# Shaping a nanobody against TmoT

The target is the response regulator protein TmoT from Gimesia.

Target sequence: MNLTRENKVYIIDDDTDVAQSTVTLLETQGLKTALFNSAEAFLTETAPGISGCVVSDYELKGNWNGIDLLRKTQALGYRVPFIVASGSMNHSAQMTAKKSGAFAILEKPYPAQVLFETIHAALNHQDRHFPE

Starting nanobody, numbered sequentially along the chain: QLQLQESGPGLVKPSETLSLTCTVSGGSISTHAFFWSWIRQPPGKGLEWIGHIFGFFNDNYNPSLKNRVTISVDTSKNQFSLKLSSVTAADTAVYYCARLDVRDFKIDSRGQGTLVTVSS

Computed backbone of the complex, before any changes:
């Protein structure tokens, strides 16, 4: 049974001004977005059956970082690809994110085009039809 | 002037591993804009996607082949490679390397192809 679902880019970023600028850029490219200022808000307001992808900062306020959120979404049965963005992850943390199943790691600062391309790759990473 | 060129043995014995390399010239392998892909065309049939790699560690494979396929990247040589294990005559095909645009999966560039025959 195939269900049509609306793909969204779920953005978790506690810097409201930067996050809103990111939302604006993505929406001008035709991508639908949802913004959360904490890992807890994301988990409270979504369910494992969502479709799309997640872009989460690694550096989040509170007790959870972006890798903790990734692990929690895995444990709760989320299937969406998870992108972690960071300016401060050391090599060990990057390896942990990869082993935890992160789709990609974006090192800040990154060009907007790199973000767009990574999101498209994540949205198209699942089963796809080979182009004729 | 980006070019992709397949190389590797054109004859492989059944049960052995088919191994091909794609050399990229006229540009570098990028990590973000393309799926670096292998496709094949068996005799008398259409193109079949084998698999791709994105970001040097996010591999995805045709489910019918996934237990036999490995794709890897060597950025220092500007190459990516295919290994297909336990081959049979059904794996005889023209093999192409390609890069597909991440936005729409259209072939952006493709090599000329290399025939690989599986035969005793």
């Amino acid at each position: 049974m195939n269900l049509t679902r609306e793909n969204k880019v779920y953005i978790i970023d506690d810097d409201t001004d930067v996050a809103q600028s990111t939302v604006t850029l993505l929406e001008t490219q035709g991508l639908k977005t949802a913004l959360f200022n904490s890992a807890e808000a994301f988990l409270t307001e979504t369910a494992p059956g969502i479709s799309g992808c997640v872009v989460s900062d690694y550096e989040l306020k509170g007790n959870w970082n972006g890798i903790d959120l990734l692990r929690k979404t895995q444990a709760l049965g989320y299937r969406v690809p998870f992108i972690v963005a960071s300016g401060s992850m050391n090599h060990s943390a990057q390896m942990t994110a990869k082993k935890s199943g992160a789709f990609a790691i974006l090192e800040k600062p990154y060009p907007a085009q790199v973000l767009f391309e990574t999101i498209h790759a994540a949205l198209n990473h699942q089963d796809r039809h080979f182009p004729e | 002037q980006l070019q992709l060129q397949e190389s590797g043995p054109g004859l492989v014995k059944p049960s052995e591993t088919l191994s091909l390399t794609c050399t990229v010239s006229g540009g570098s392998i990028s990590t973000h804009a393309f799926f670096w892909s292998w496709i094949r065309q068996p005799p008398g049939k259409g193109l079949e996607w084998i698999g791709h790699i994105f970001g040097f560690f996010n591999d995805n494979y045709n489910p019918s082949l996934k237990n036999r396929v490995t794709i890897s990247v060597d950025t220092s040589k500007n190459q990516f490679s295919l290994k297909l294990s336990s081959v049979t005559a059904a794996d005889t095909a023209v093999y192409y390397c390609a890069r597909l645009d991440v936005r729409d999966f259209k072939i952006d560039s493709r090599g000329q192809g290399t025939l690989v025959t599986v035969s005793s």

All structures and effects on binding here are computed predictions, not measurements.

## CDR2 and CDR3 around target F103 and A121

Does N58Y+V102I make the starting nanobody bind better or worse?

Worse, by prediction. Binder N58 lies against target F103 and hydrogen-bonds to its backbone, while binder V102 rests on target E117 and A121. Both replacements are larger and may crowd these sites, but the mutant cannot be placed reliably, and neither can be blamed alone.

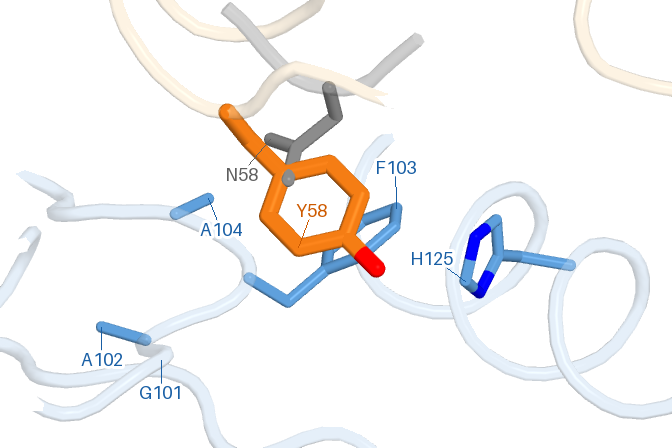
N58Y near target G101, A102, F103, A104 and H125, with the old side chain gray, the new one orange and target residues blue. The close-ups each come from a single predicted structure, whose polar contacts are dashed; the text goes by what most predictions agree on, which may be fewer bonds.

Does N58L alone help or hurt?

It is predicted to hurt, and the binding mode becomes uncertain. Leucine is close to asparagine in size but lacks its amide, which suggests that the hydrogen bond to the target's F103 backbone matters.

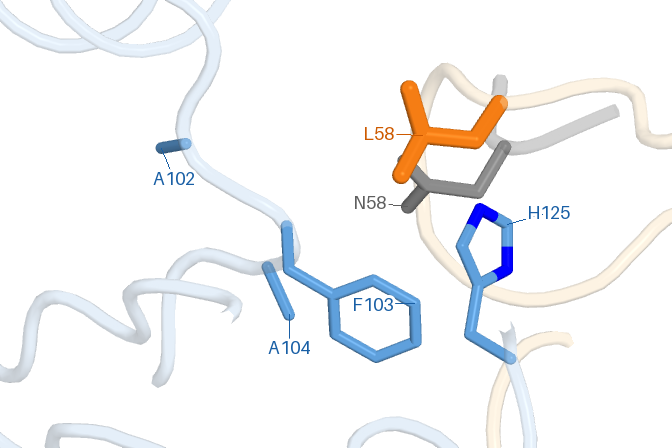
N58L laid onto the starting pose, beside target A102, F103, A104 and H125.

Is F57L+V102H a better or worse candidate to order?

Worse, as expected binding drops. Binder F57 originally leans on target K98 and A104. Leucine offers less surface there, while histidine puts a polar ring in place of the binder's compact V102. Either could be costly, and no dependable pose emerges to show which.

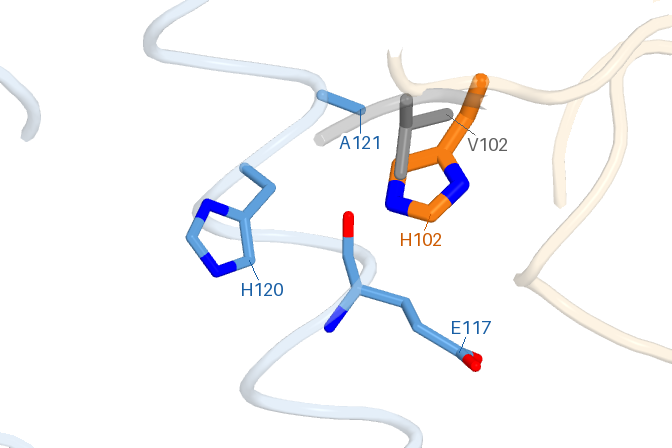
V102H beside target E117, H120 and A121.

How does F54Y bind compared with the starting design?

Far more tightly in the model, so it becomes the current lead. The ring stays against target F103 and A121, though its contact with T118 lapses. Elsewhere, binder F35 gains contact with target N124 and H125, and binder H52 hydrogen-bonds to that same histidine. Only a hydroxyl has been added, so it may work by settling neighbouring residues into a better fit.

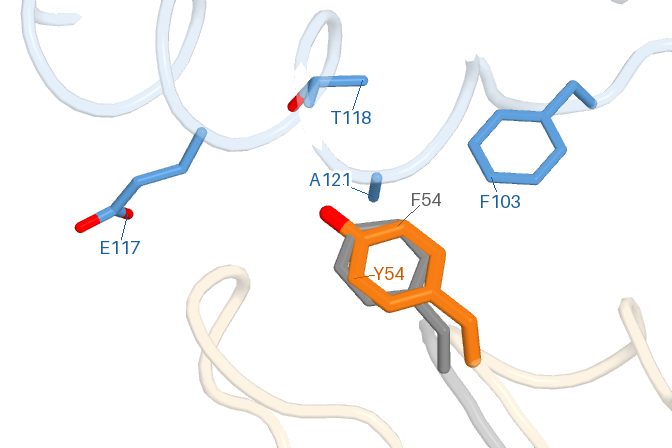
F54Y among target F103, E117, T118 and A121.

## The binder's loops along target E117 to P131

Does D101G+R103Y+D104S+F105G leave binding better or worse than the current lead's?

Far worse, as computed, with no trustworthy placement. In the lead, binder R103 rests on target H120 and makes a backbone hydrogen bond to target N124, while binder F105 meets target H129. The aspartates make little contact. The new glycines could loosen CDR3, but the four mutations cannot be separated.

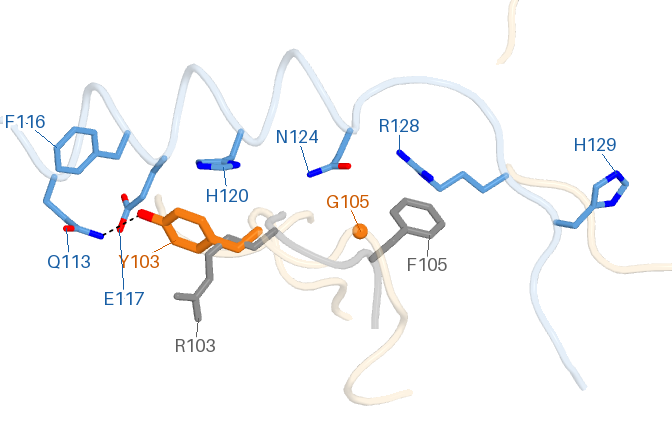
R103Y and F105G with target Q113, E117, H120, N124 and H129.

Does F35Y+I107M hurt or help?

It hurts predicted binding. Binder Y35 keeps the old ring's contacts and adds hydrogen bonds to the backbone of target A121 and H125. Meanwhile, binder M107 loses the hold that isoleucine has on target F130. The new bonds may not repay that lost packing, or the cost of stripping water from a hydroxyl.

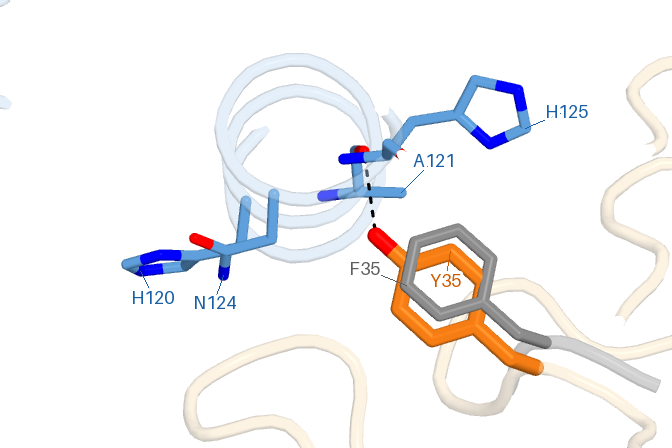
F35Y beside target H120, A121, N124 and H125.

Would L100K+F105Y be a better or worse choice than the current lead?

Worse, with binding expected to fall. Binder L100 only grazes target F130, and lysine finds no lasting partner. Binder Y105 still meets target H129, but the backbone hydrogen bond from binder R103 to target N124 disappears. A charge may be unwelcome so near a nonpolar ring, though L100K is not tested alone.

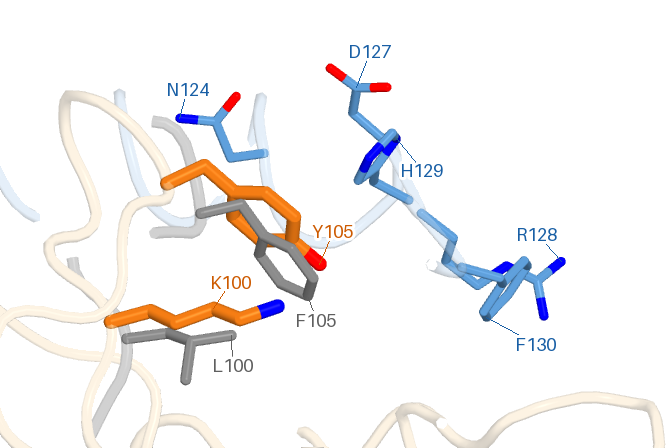
F105Y and L100K with target N124, D127, R128, H129 and F130.

How does A33E+F105P compare?

It is predicted to bind about as well, and the lead stays unchanged. Binder E33 brings a negative charge close to target E117. Binder P105 trades target H129 for N124 and F130, and binder R103 loses its backbone hydrogen bond. Gains and losses may cancel, or each may simply be small.

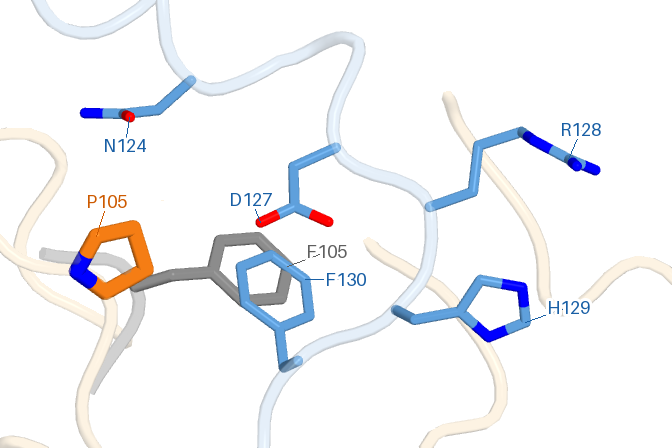
F105P beside target N124, D127, R128, H129 and F130.

Is binding better or worse with K106Y?

Far worse, according to the prediction. Binder K106 merely brushes target P131, and the mutant has no well-defined position on the target. A bulky ring might disturb CDR3, but the contacts do not explain so large a loss.

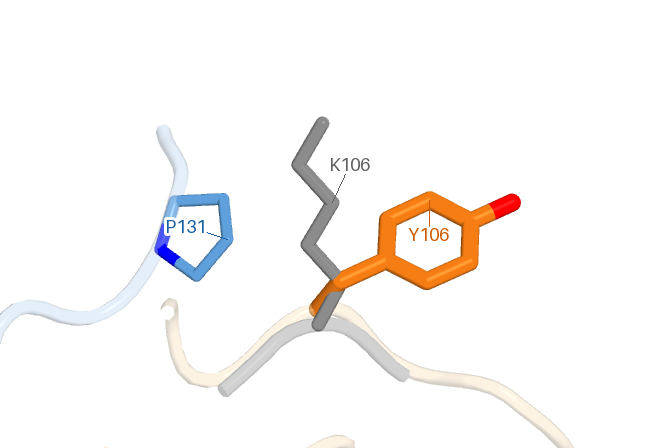
K106Y laid onto the current lead's pose, near target P131.

Does H32Y+Y54F+N60F+F105Y help or hurt?

It hurts greatly in the model and leaves the pose unresolved. In the lead, binder H32 touches target V114, and binder N60 hydrogen-bonds to the backbone of target H125, which a phenylalanine side chain cannot do. Y54F also reverses the earlier gain. That reversal is a likely contributor, although the other mutations may share the cost.

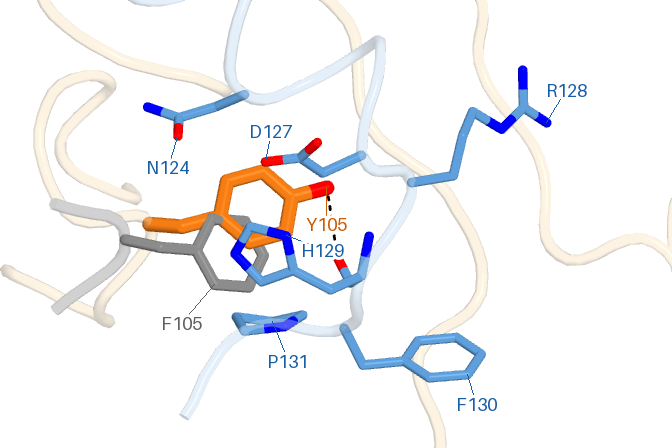
F105Y with target N124, D127, R128, H129, F130 and P131.

Going by predicted binding, is L100I+R103Y better or worse to order?

Better, and it becomes the current lead, with F54Y retained. Binder I100 settles against target P131. Binder Y103 stays on target H120, adds packing against E117 and hydrogen-bonds to Q113, plausibly because tyrosine combines a broad ring with a polar tip. The improvement belongs to the pair, and it comes even though binder F35 loses its packing on target H125 and binder H52 and N60 lose their hydrogen bonds there.

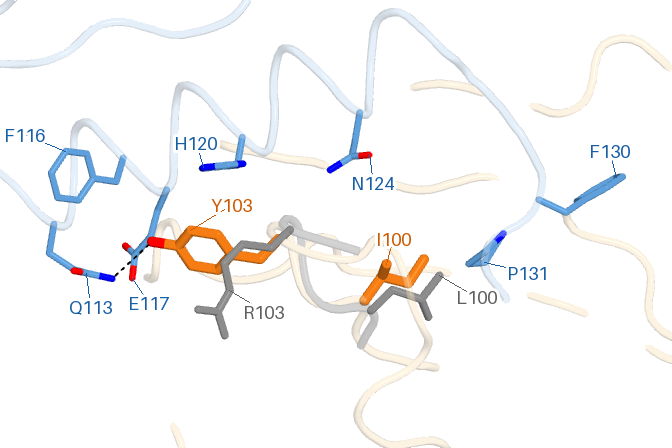
R103Y and L100I with target Q113, E117, H120, N124, F130 and P131.

## Contacts at target K98, E117 and the C-terminal tail

How does A33R+F57Q+N58L+I100F bind relative to this lead?

Far more weakly, as modelled, and in a shifted pose. Binder Q57 only skims target K98, where phenylalanine covers both K98 and F103. Binder L58 loses the hydrogen bond to the target's F103 backbone. Binder R33 stays on target E117 and binder F100 reaches target F130 and P131, but binder W49 and I107 come away from that proline. N58L is a reasonable suspect, having already fared poorly alone.

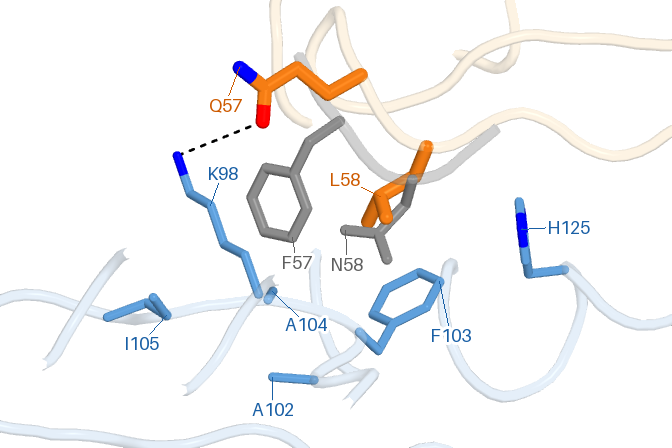
F57Q and N58L beside target K98, A102, F103, A104, I105 and H125.

Does K106E leave binding better or worse?

Neither: predicted binding is about equal, and the lead keeps its lysine. Binder K106 now forms a salt bridge with target E132. Glutamate gives this up, and binder I107 loses contact with target P131. The bridge apparently adds little, perhaps because charges at a chain's end are well served by water.

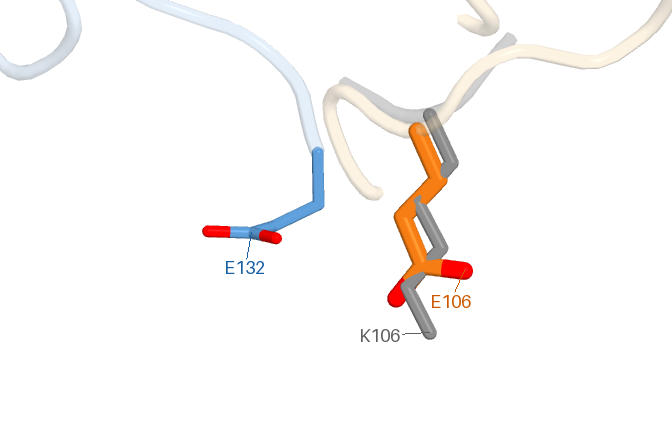
K106E near target E132.

Does A33K hurt or help?

It is expected to hurt. Like alanine, the binder's lysine lies against target E117, but no salt bridge appears despite their opposite charges. Binder F35, H52 and N60 regain their contacts with target H125, while binder F57 leaves target F103. That may be a poor exchange, though the contacts do not settle the cause.

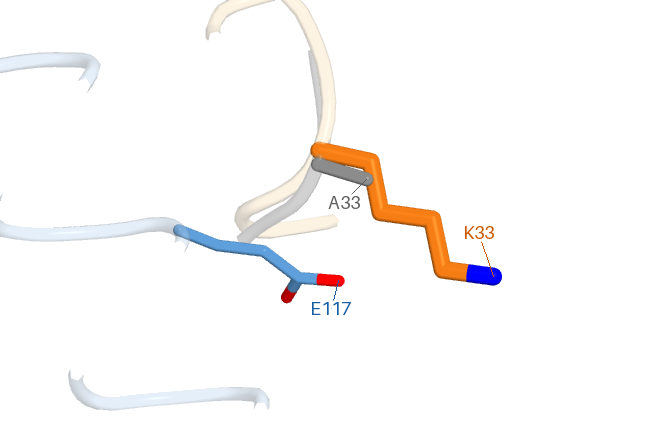
A33K beside target E117.

Is I29L+F57G+F105L+K106E a better or worse pick than the current lead?

Far worse: computed binding drops sharply, and no reliable complex emerges. Glycine removes the binder ring that covers target K98 and F103. Leucine replaces another, which lies along target N124 and R128 through P131. Binder I29 has no stable contact and K106E alone is about neutral, so losing one or both rings is the likelier explanation.

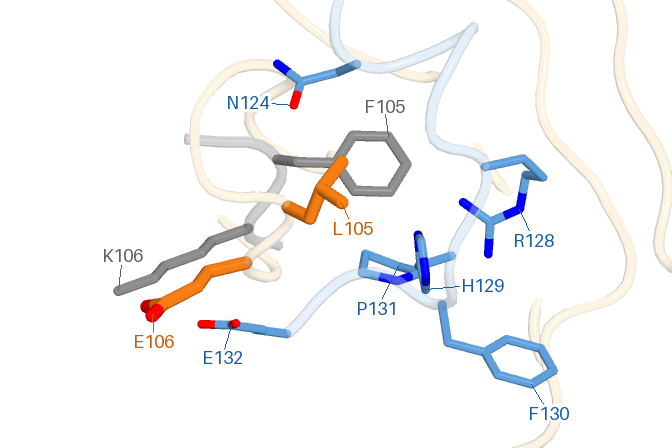
F105L and K106E laid onto the current lead's pose, with target N124 and R128 through E132.

How does T31S+F56L+D104S+F105Y bind compared with the current lead?

More tightly, by prediction, so all four mutations are kept. Binder positions 31, 56 and 104 have no persistent target contact before or after. Binder Y105 holds on to target N124, F130 and P131, but gives up R128, H129 and a backbone hydrogen bond with E132. These contacts do not explain the gain, and no single mutation can take the credit.

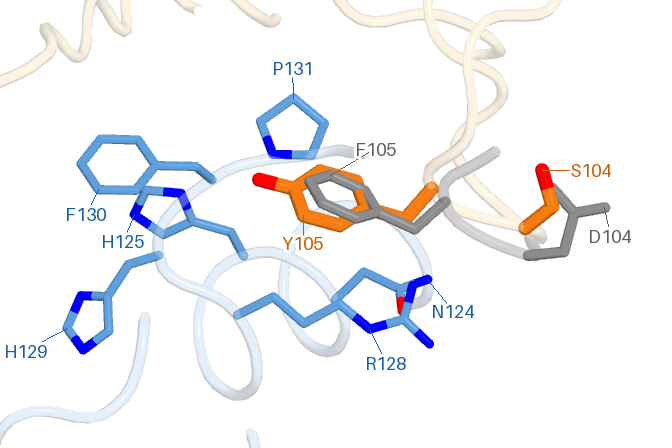
F105Y and D104S with target N124, H125, R128, H129, F130 and P131.

## The whole interface

The best design carries T31S+F54Y+F56L+L100I+R103Y+D104S+F105Y. Its interface is modelled with confidence, and it is predicted to bind far better than the starting nanobody.

Its sequence: QLQLQESGPGLVKPSETLSLTCTVSGGSISSHAFFWSWIRQPPGKGLEWIGHIYGLFNDNYNPSLKNRVTISVDTSKNQFSLKLSSVTAADTAVYYCARIDVYSYKIDSRGQGTLVTVSS

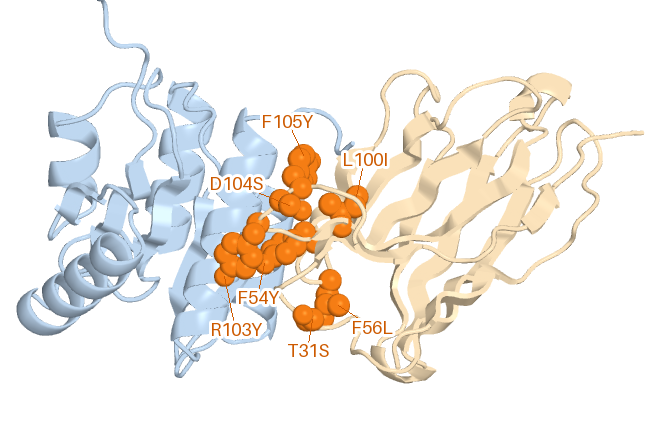
The final complex, with the target pale blue, the binder pale orange and side chains that differ from the start as orange spheres.

What does TmoT want from a binder?

The predictions most clearly favor tyrosine at binder position 54, the only gain traced to a single mutation. In the final complex it sits against target F103, T118 and A121 and hydrogen-bonds to T118. Nearby, they favor the amide of binder N58 for bonding to the target's A102 and F103 backbone. They also seem to favor the ring of binder F57 across target K98 and F103 through I105, though it is never changed alone.

In CDR3, where most evidence comes from combined mutations, they favor nonpolar binder I100 on target P131 and compact binder V102 on target E117 and A121. Tyrosine suits binder position 103, against target Q113, E117 and H120, and an aromatic ring suits position 105, against target N124, F130 and P131. Both tyrosines also occur in losing mutants, so neither guarantees a gain.

The predictions argue against leucine at binder position 58, lysine in place of the small alanine at 33, tyrosine at 106 and, less certainly, glycine in place of contacting rings. They do not automatically reward extra hydrogen bonds or pairs of opposite charges.